The target is thioredoxin from Chloroflexota.

Target sequence: MDNHANLFHVSDKDFKTKVLDSAEPVIVDFWATWCGPCRAIAPVYEKLSDKFQGKMGFAKMDVDQNLRTPGDYGIQAIPTIIVFKDGKEVHRMVGPHPARLEAEIEKVLATA

Starting minibinder sequence: MSIEERMRRLMEREFREYLRRHGSEYAPEIRRTMERVLPRQLKNLKDESEDQQLKYFLETLRIILRHFANQ

A model of the two together, with the target as the first chain:
């Protein structure tokens, strides 16, 4: 259970409101409980959610519980991490190594 | 045929094709994962047409199978 104020779960029902309509960029981690690499990303993702509070929202979507949004964005493998800004996908990482995640986020925020 | 039975047939078809292409090293874990996912999707998709339920389930099965193919 996550105790991070800037880390939040999203569903097919609230994806538009919490991600697409957000005034800040929102990064979304598409994951599932049975995915080992997804679990390896989780601690780094949580730490980065604290670091970038106020600059970027950190969402997670469980692809076993939410099927429409992953289909709409063509998710074919997990983890897949997508950055949204102004209602549009601006960056996508398929199977990112946990050690690279911060650098990728910094690049996206520098060019946004 | 019930939607659950149709999903199980789809699951067995995809599992058999995976085994043919990749072997059985991860077979027990794949089956366990698919068996856990199926009832959740029956519940979560109950308001969709049967064709949409099968489409979404197939997409999930392929995510699962690609995951294990890349192990």
């Amino acid at each position: 259970m996550d105790n991070h104020a800037n880390l939040f779960h999203v569903s097919d029902k609230d994806f538009k409101t919490k991600v697409l309509d957000s005034a800040e960029p929102v990064i979304v981690d598409f994951w599932a409980t049975w995915c080992g690499p997804c679990r390896a990303i989780a601690p780094v993702y949580e730490k980065l959610s604290d670091k970038f509070q106020g600059k970027m929202g950190f969402a997670k979507m469980d692809v076993d519980q939410n099927l429409r949004t992953p289909g709409d964005y063509g998710i074919q493998a997990i983890p897949t991490i997508i950055v949204f800004k102004d209602g549009k996908e601006v960056h996508r990482m398929v199977g990112p190594h946990p050690a690279r995640l911060e650098a990728e986020i910094e690049k996206v925020l520098a060019t946004a | 045929m019930s939607i659950e039975e149709r999903m199980r047939r789809l699951m067995e078809r995809e599992f058999r094709e995976y085994l043919r292409r990749h072997g059985s090293e991860y077979a027990p874990e794949i089956r366990r994962t698919m068996e856990r996912v199926l009832p959740r999707q029956l519940k979560n998709l109950k308001d969709e047409s049967e064709d949409q339920q099968l489409k979404y389930f197939l997409e999930t099965l392929r995510i699962i199978l690609r995951h294990f193919a890349n192990q």

All structures here are computed, so every effect on binding is a prediction rather than a measurement.

## Thr60Ala

The first mutant swaps the binder's Thr60 for alanine and is far more likely to bind, by the model. On helix 3, threonine only grazes the target's Val63, Asp64 and Leu67, whereas alanine settles against Leu67. Other contacts shift too: binder Arg36 gains a salt bridge to target Asp64, and binder Leu45 moves from target Leu67 to Arg68. A smaller, nonpolar side chain may let the helix seat better. This mutant becomes the parent sequence, the base for further swaps.

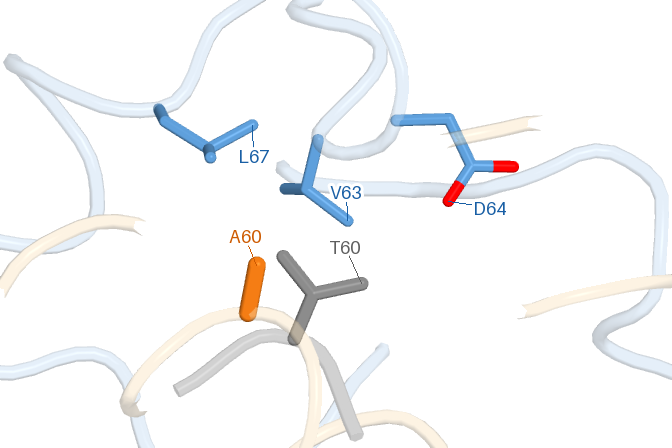
Thr60Ala, with the old side chain in gray, the new one in orange, and target Val63, Asp64 and Leu67 in blue. Here and below, any dashes link polar atoms that lie close in one sampled model; some don't hold up in repeat predictions, and the text doesn't count them.

## Thr33Ile and Arg40Val

Together, these helix 2 swaps are predicted to be helpful. Position 33 still rests on target Trp34 and position 40 on target Gln65, but both side chains are now hydrophobic. Binder Val37 also picks up target Leu67, and binder Phe68 reaches Trp34. Better nonpolar packing is a plausible cause, though neither swap can be credited alone. Both join the parent sequence.

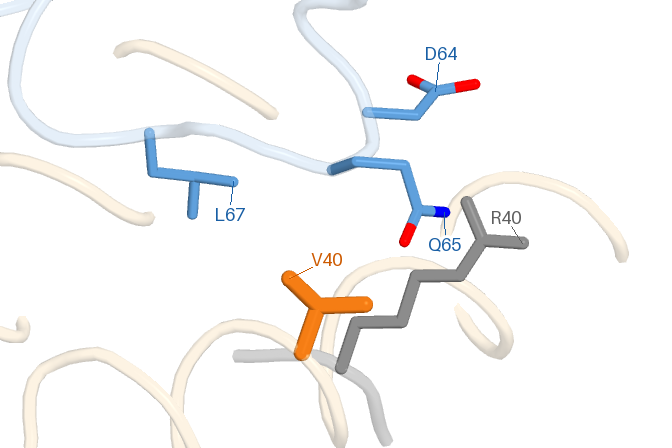
Arg40Val beside target Asp64, Gln65 and Leu67.

## Leu45Tyr

Leu45Tyr, in a binder loop, is predicted to be harmless. Leucine touches target Arg68. Tyrosine keeps that contact and extends to target Asp12 and Leu67, hydrogen bonding to Asp12 and the Leu67 backbone. The contacts don't explain why these additions bring no gain, and the parent sequence keeps leucine.

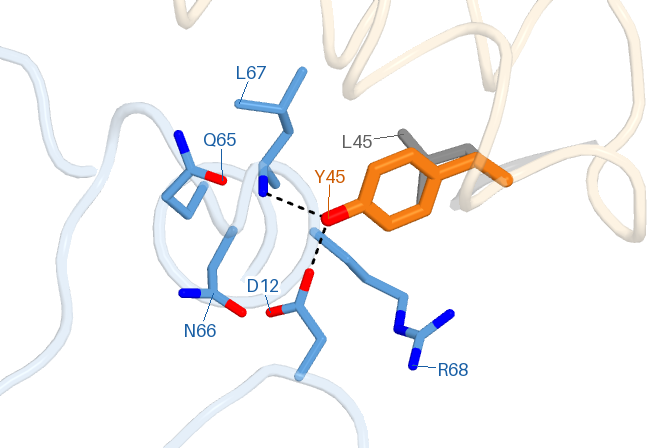
Leu45Tyr with target Asp12, Leu67 and Arg68.

## Arg36Lys

With Arg36Lys on helix 2, the design is about as likely to bind as before, by the model. Arginine forms a salt bridge with target Asp64, while lysine, despite its matching charge, finds no lasting partner. That bridge therefore seems dispensable. The swap is not kept.

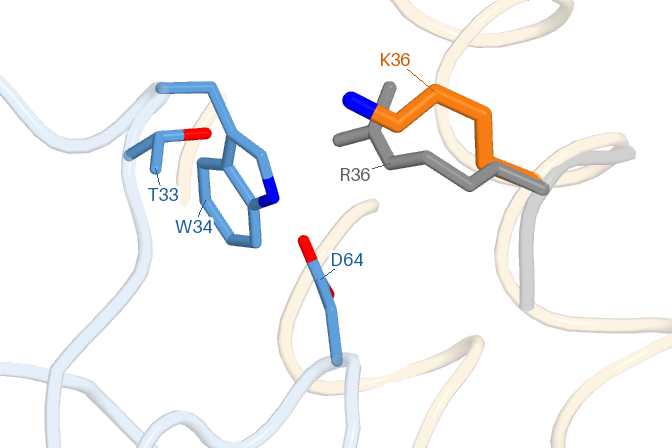
Arg36Lys near target Thr33, Trp34 and Asp64.

## Ile63Leu

The helix 3 swap Ile63Leu is predicted to be neutral. Isoleucine lies against target Ile75, Gln76 and Ile78, and leucine adds target Val63 and Ala77. This largely hydrophobic patch appears to accept either shape. Ile63 stays.

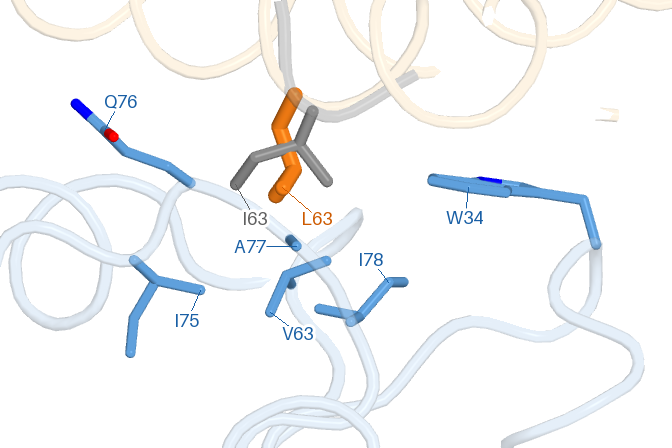
Ile63Leu among target Val63, Ile75, Gln76, Ala77 and Ile78.

## Ile33Asn and Tyr56Phe

By the model, this mutant is far less likely to bind. Asn33 still meets target Trp34, but offers the ring a polar amide in place of hydrocarbon. On helix 3, Phe56 keeps tyrosine's contacts with target Leu67, Arg68 and Gly71 but, lacking the hydroxyl, loses the hydrogen bond and contact with target Asp72. Either change could account for the drop, and neither is kept.

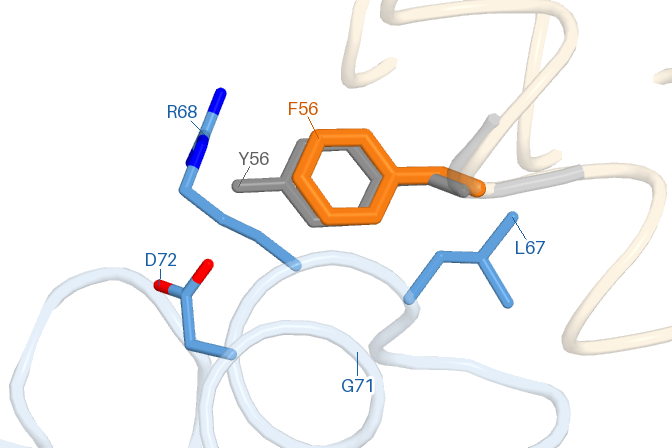
Tyr56Phe against target Leu67, Arg68, Gly71 and Asp72.

## Glu48Asp and His67Asp

Placing aspartate at binder positions 48 and 67 is predicted to be very harmful. In the loop, Asp48 preserves the salt bridge to target Arg68. On helix 3, His67 touches target Trp34 and Cys35, while Asp67 retains only Trp34, and neighboring binder Phe68 loses that ring. A negative charge beside the tryptophan is the likelier culprit, although the swaps aren't tested separately. The parent sequence stands.

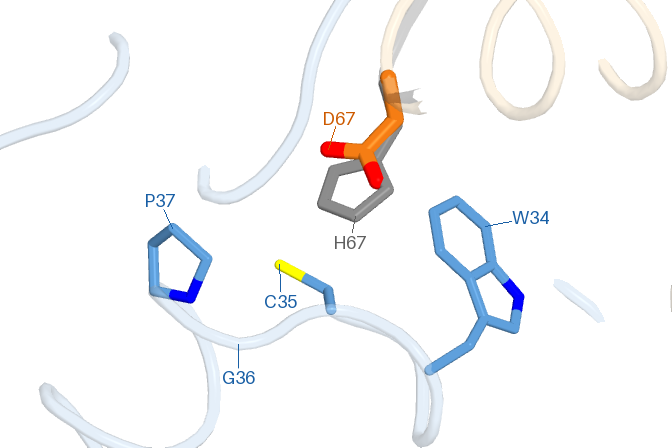
His67Asp next to target Trp34, Cys35, Gly36 and Pro37.

## Arg66Lys

Arg66Lys leaves the binder no more or less likely to bind, by the model. From helix 3, arginine lies along target Gln76 and hydrogen bonds to its backbone. Lysine gives up both interactions and leans on target Ala77, suggesting that the bond is not essential. Arginine remains.

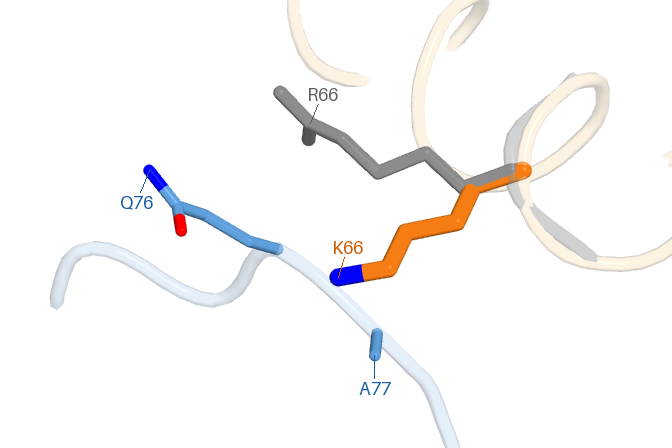
Arg66Lys with target Gln76 and Ala77.

## Gln41Ala and Glu59Asn

This pair makes the design more likely to bind, by the model. On helix 2, Gln41 sits against target Leu67, which alanine hardly reaches. On helix 3, Glu59 only brushes target Gly71, whereas asparagine hydrogen bonds to the backbone of target Ile75. The gain could come from that bond, from removing a charge, or from making room around Leu67. Both swaps enter the parent sequence.

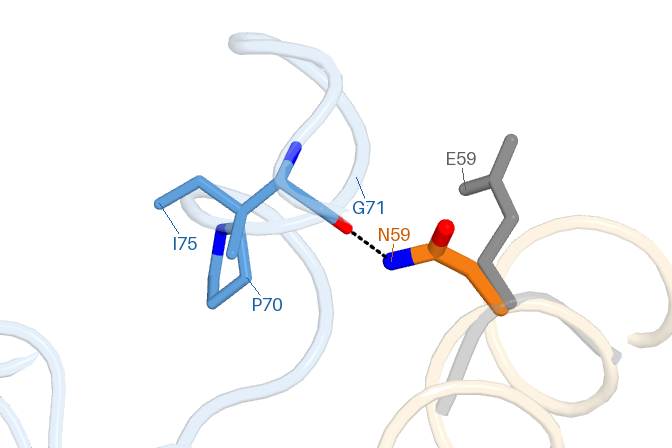
Glu59Asn near target Pro70, Gly71 and Ile75.

## Ile33Phe and Arg66Asn

Combining Ile33Phe with Arg66Asn is predicted to be harmless. Phenylalanine takes over isoleucine's contact with target Trp34, though binder Phe68 loses its own, so one aromatic ring may be standing in for another. Asn66 keeps the hydrogen bond to the target's Gln76 backbone without arginine's packing. Neither swap carries forward.

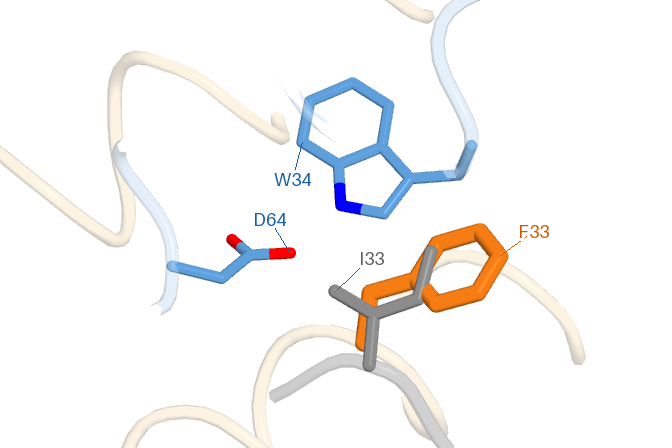
Ile33Phe beside target Trp34 and Asp64.

## Glu48Tyr

The Glu48Tyr mutant is, by the model, about as likely to bind as the parent sequence. Glutamate's salt bridge with target Arg68 gives way to a tyrosine that both hydrogen bonds to the arginine and lies against it. A neutral partner apparently serves as well as a charged one. Glu48 is retained.

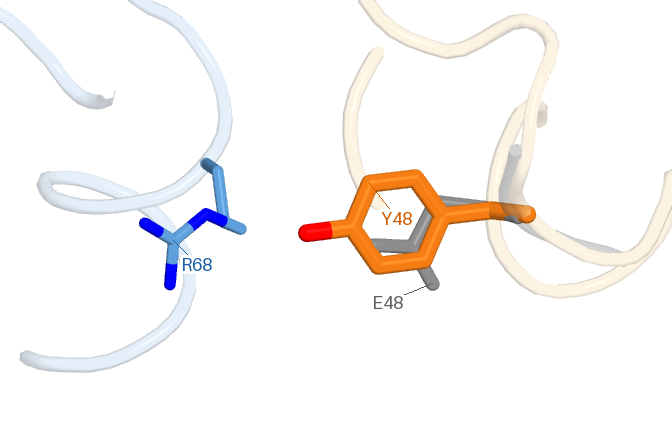
Glu48Tyr with target Arg68.

## Val37Ala and Tyr56Arg

These two swaps are predicted to be harmful. Shortening Val37 on helix 2 removes its contacts with target Asp64 and Leu67. Arg56 forms a salt bridge with target Asp72 and still touches target Arg68, but loses tyrosine's hold on Leu67 and Gly71. Both swaps thus take packing away from Leu67, a likely cost that the new bridge fails to offset. The pair is dropped.

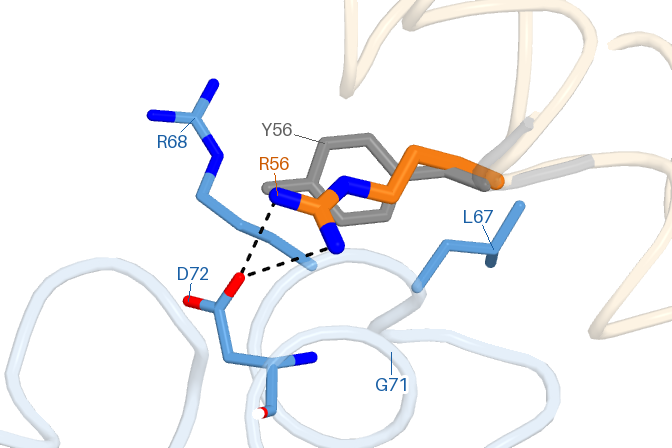
Tyr56Arg facing target Leu67, Arg68, Gly71 and Asp72.

## Leu45Trp and Phe68Glu

With Leu45Trp and Phe68Glu, the design is much less likely to bind, by the model. The bulky Trp45 keeps target Leu67 but loses target Arg68. Near the end of helix 3, Glu68 scarcely reaches target Trp34, where phenylalanine was nestled. The Ile33Phe and Arg66Asn mutant loses that contact without penalty, so the trouble may be the added charge, or else the bulk at 45. The parent sequence is unchanged.

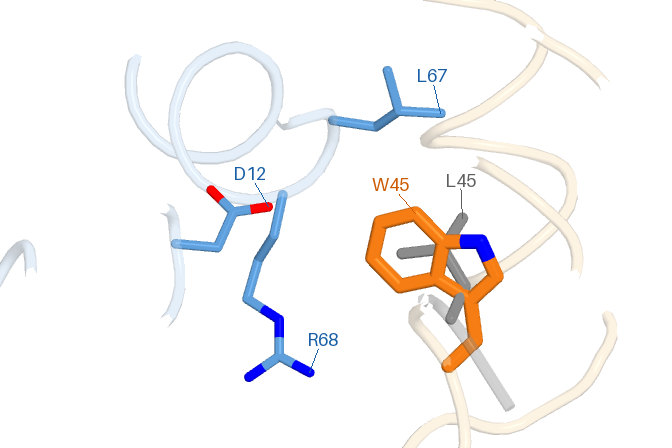
Leu45Trp near target Asp12, Leu67 and Arg68.

## Ile64Leu and Arg66Ser

This helix 3 pair is predicted to be neither helpful nor harmful. Leu64 contacts target Trp34 as isoleucine does, preserving a hydrophobic partner for the ring. The short Ser66 loses the backbone hydrogen bond and most contact with target Gln76, another sign that position 66 contributes little. The swaps are set aside.

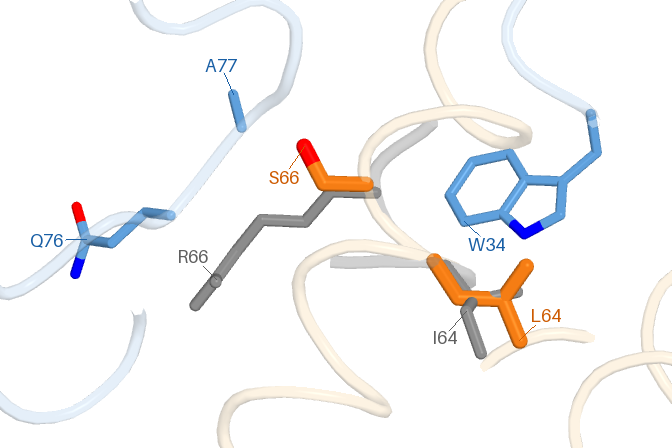
Arg66Ser and Ile64Leu with target Trp34, Gln76 and Ala77.

## Ile33Val and Val37Ile

Exchanging these two helix 2 residues is predicted to be harmless. Val33 still meets target Trp34, while Ile37 keeps target Asp64 but loses Leu67. Position 37 can apparently spare its Leu67 contact, which points toward Tyr56Arg in the earlier loss without clearing Val37Ala. The parent sequence stays as it is.

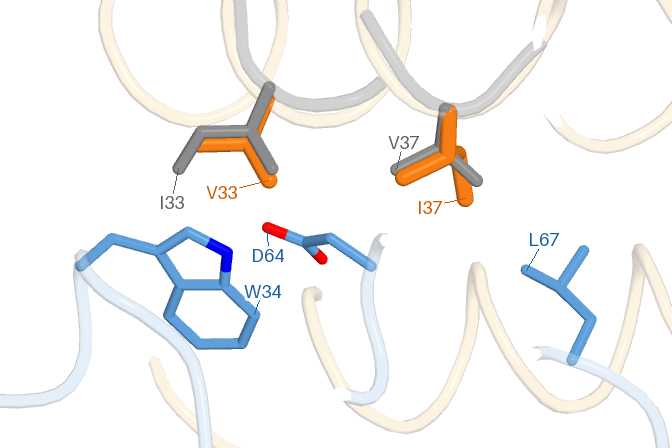
Val37Ile and Ile33Val beside target Trp34, Asp64 and Leu67.

## Leu45Tyr and Glu48Ser

By the model, this double loop mutant is about as likely to bind as the parent sequence. Tyr45 again adds hydrogen bonds to target Asp12 and the Leu67 backbone, and Ser48 replaces the salt bridge to target Arg68 with a hydrogen bond. Meanwhile, binder Tyr56 loses its packing against target Gly71 and Asp72, so gains and losses may cancel. Neither swap is adopted.

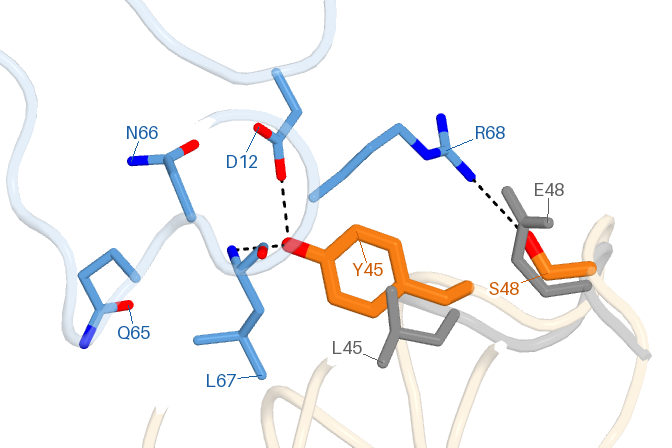
Leu45Tyr and Glu48Ser with target Asp12, Leu67 and Arg68.

## Pro39Arg and Asn59Ala

Pro39Arg with Asn59Ala is predicted to be neutral. Position 39, on helix 2, makes no stable target contact in either form. Ala59 gives up the hydrogen bond to the target's Ile75 backbone. Unless Arg39 compensates indirectly, that bond probably does not explain the earlier gain from Gln41Ala and Glu59Asn. Pro39 and Asn59 stay.

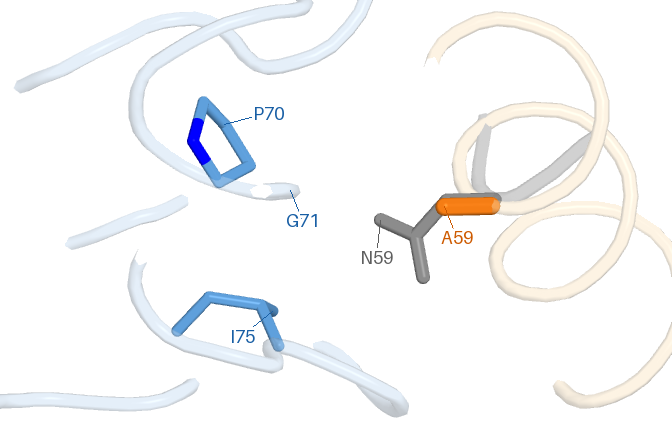
Asn59Ala near target Pro70, Gly71 and Ile75.

## What this thioredoxin wants from a binder

The best design overall carries Thr33Ile, Arg40Val, Gln41Ala, Glu59Asn and Thr60Ala. By the model, it is far more likely to bind than the start, and its interface is predicted with confidence.

Final sequence: MSIEERMRRLMEREFREYLRRHGSEYAPEIRRIMERVLPVALKNLKDESEDQQLKYFLNALRIILRHFANQ

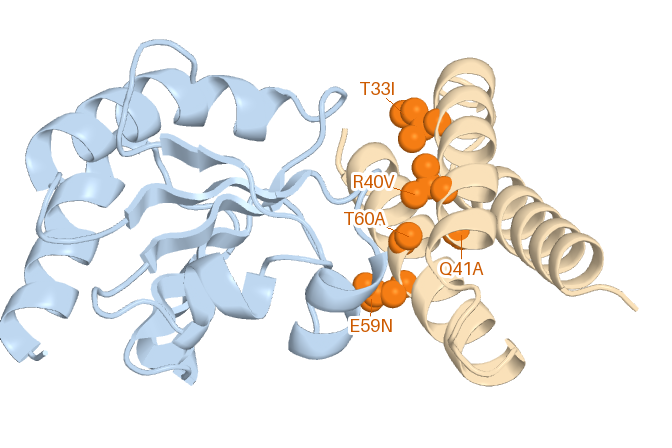
The final complex, with the target in pale blue, the binder in pale orange, and side chains that differ from the start as orange spheres.

The predictions favor mostly nonpolar coverage of three target patches. Target Trp34 is surrounded by binder Ile33, Ile64, His67 and Phe68, with valine or phenylalanine tolerated at 33 and leucine at 64. The target's Ile75 to Ile78 stretch takes isoleucine or leucine at binder position 63.

Around target Leu67, the predictions favor a small alanine at binder position 60, the only swap to help on its own, alongside binder Val37, Leu45 and Tyr56. That tyrosine supplies both a ring for packing and a hydroxyl for target Asp72. Nearby, binder Val40 and Ala41 are each favored as part of a pair.

Polar contacts are more flexible. Binder position 48 can meet target Arg68 with a salt bridge or a hydrogen bond, and positions 36, 59 and 66 can lose their bonds at little predicted cost.

The changes to avoid all come from paired swaps, so individual blame is uncertain. Still, the predictions argue against asparagine at 33 or acidic residues at 67 and 68 beside target Trp34, against replacing binder Tyr56, and possibly against alanine at 37 or tryptophan at 45.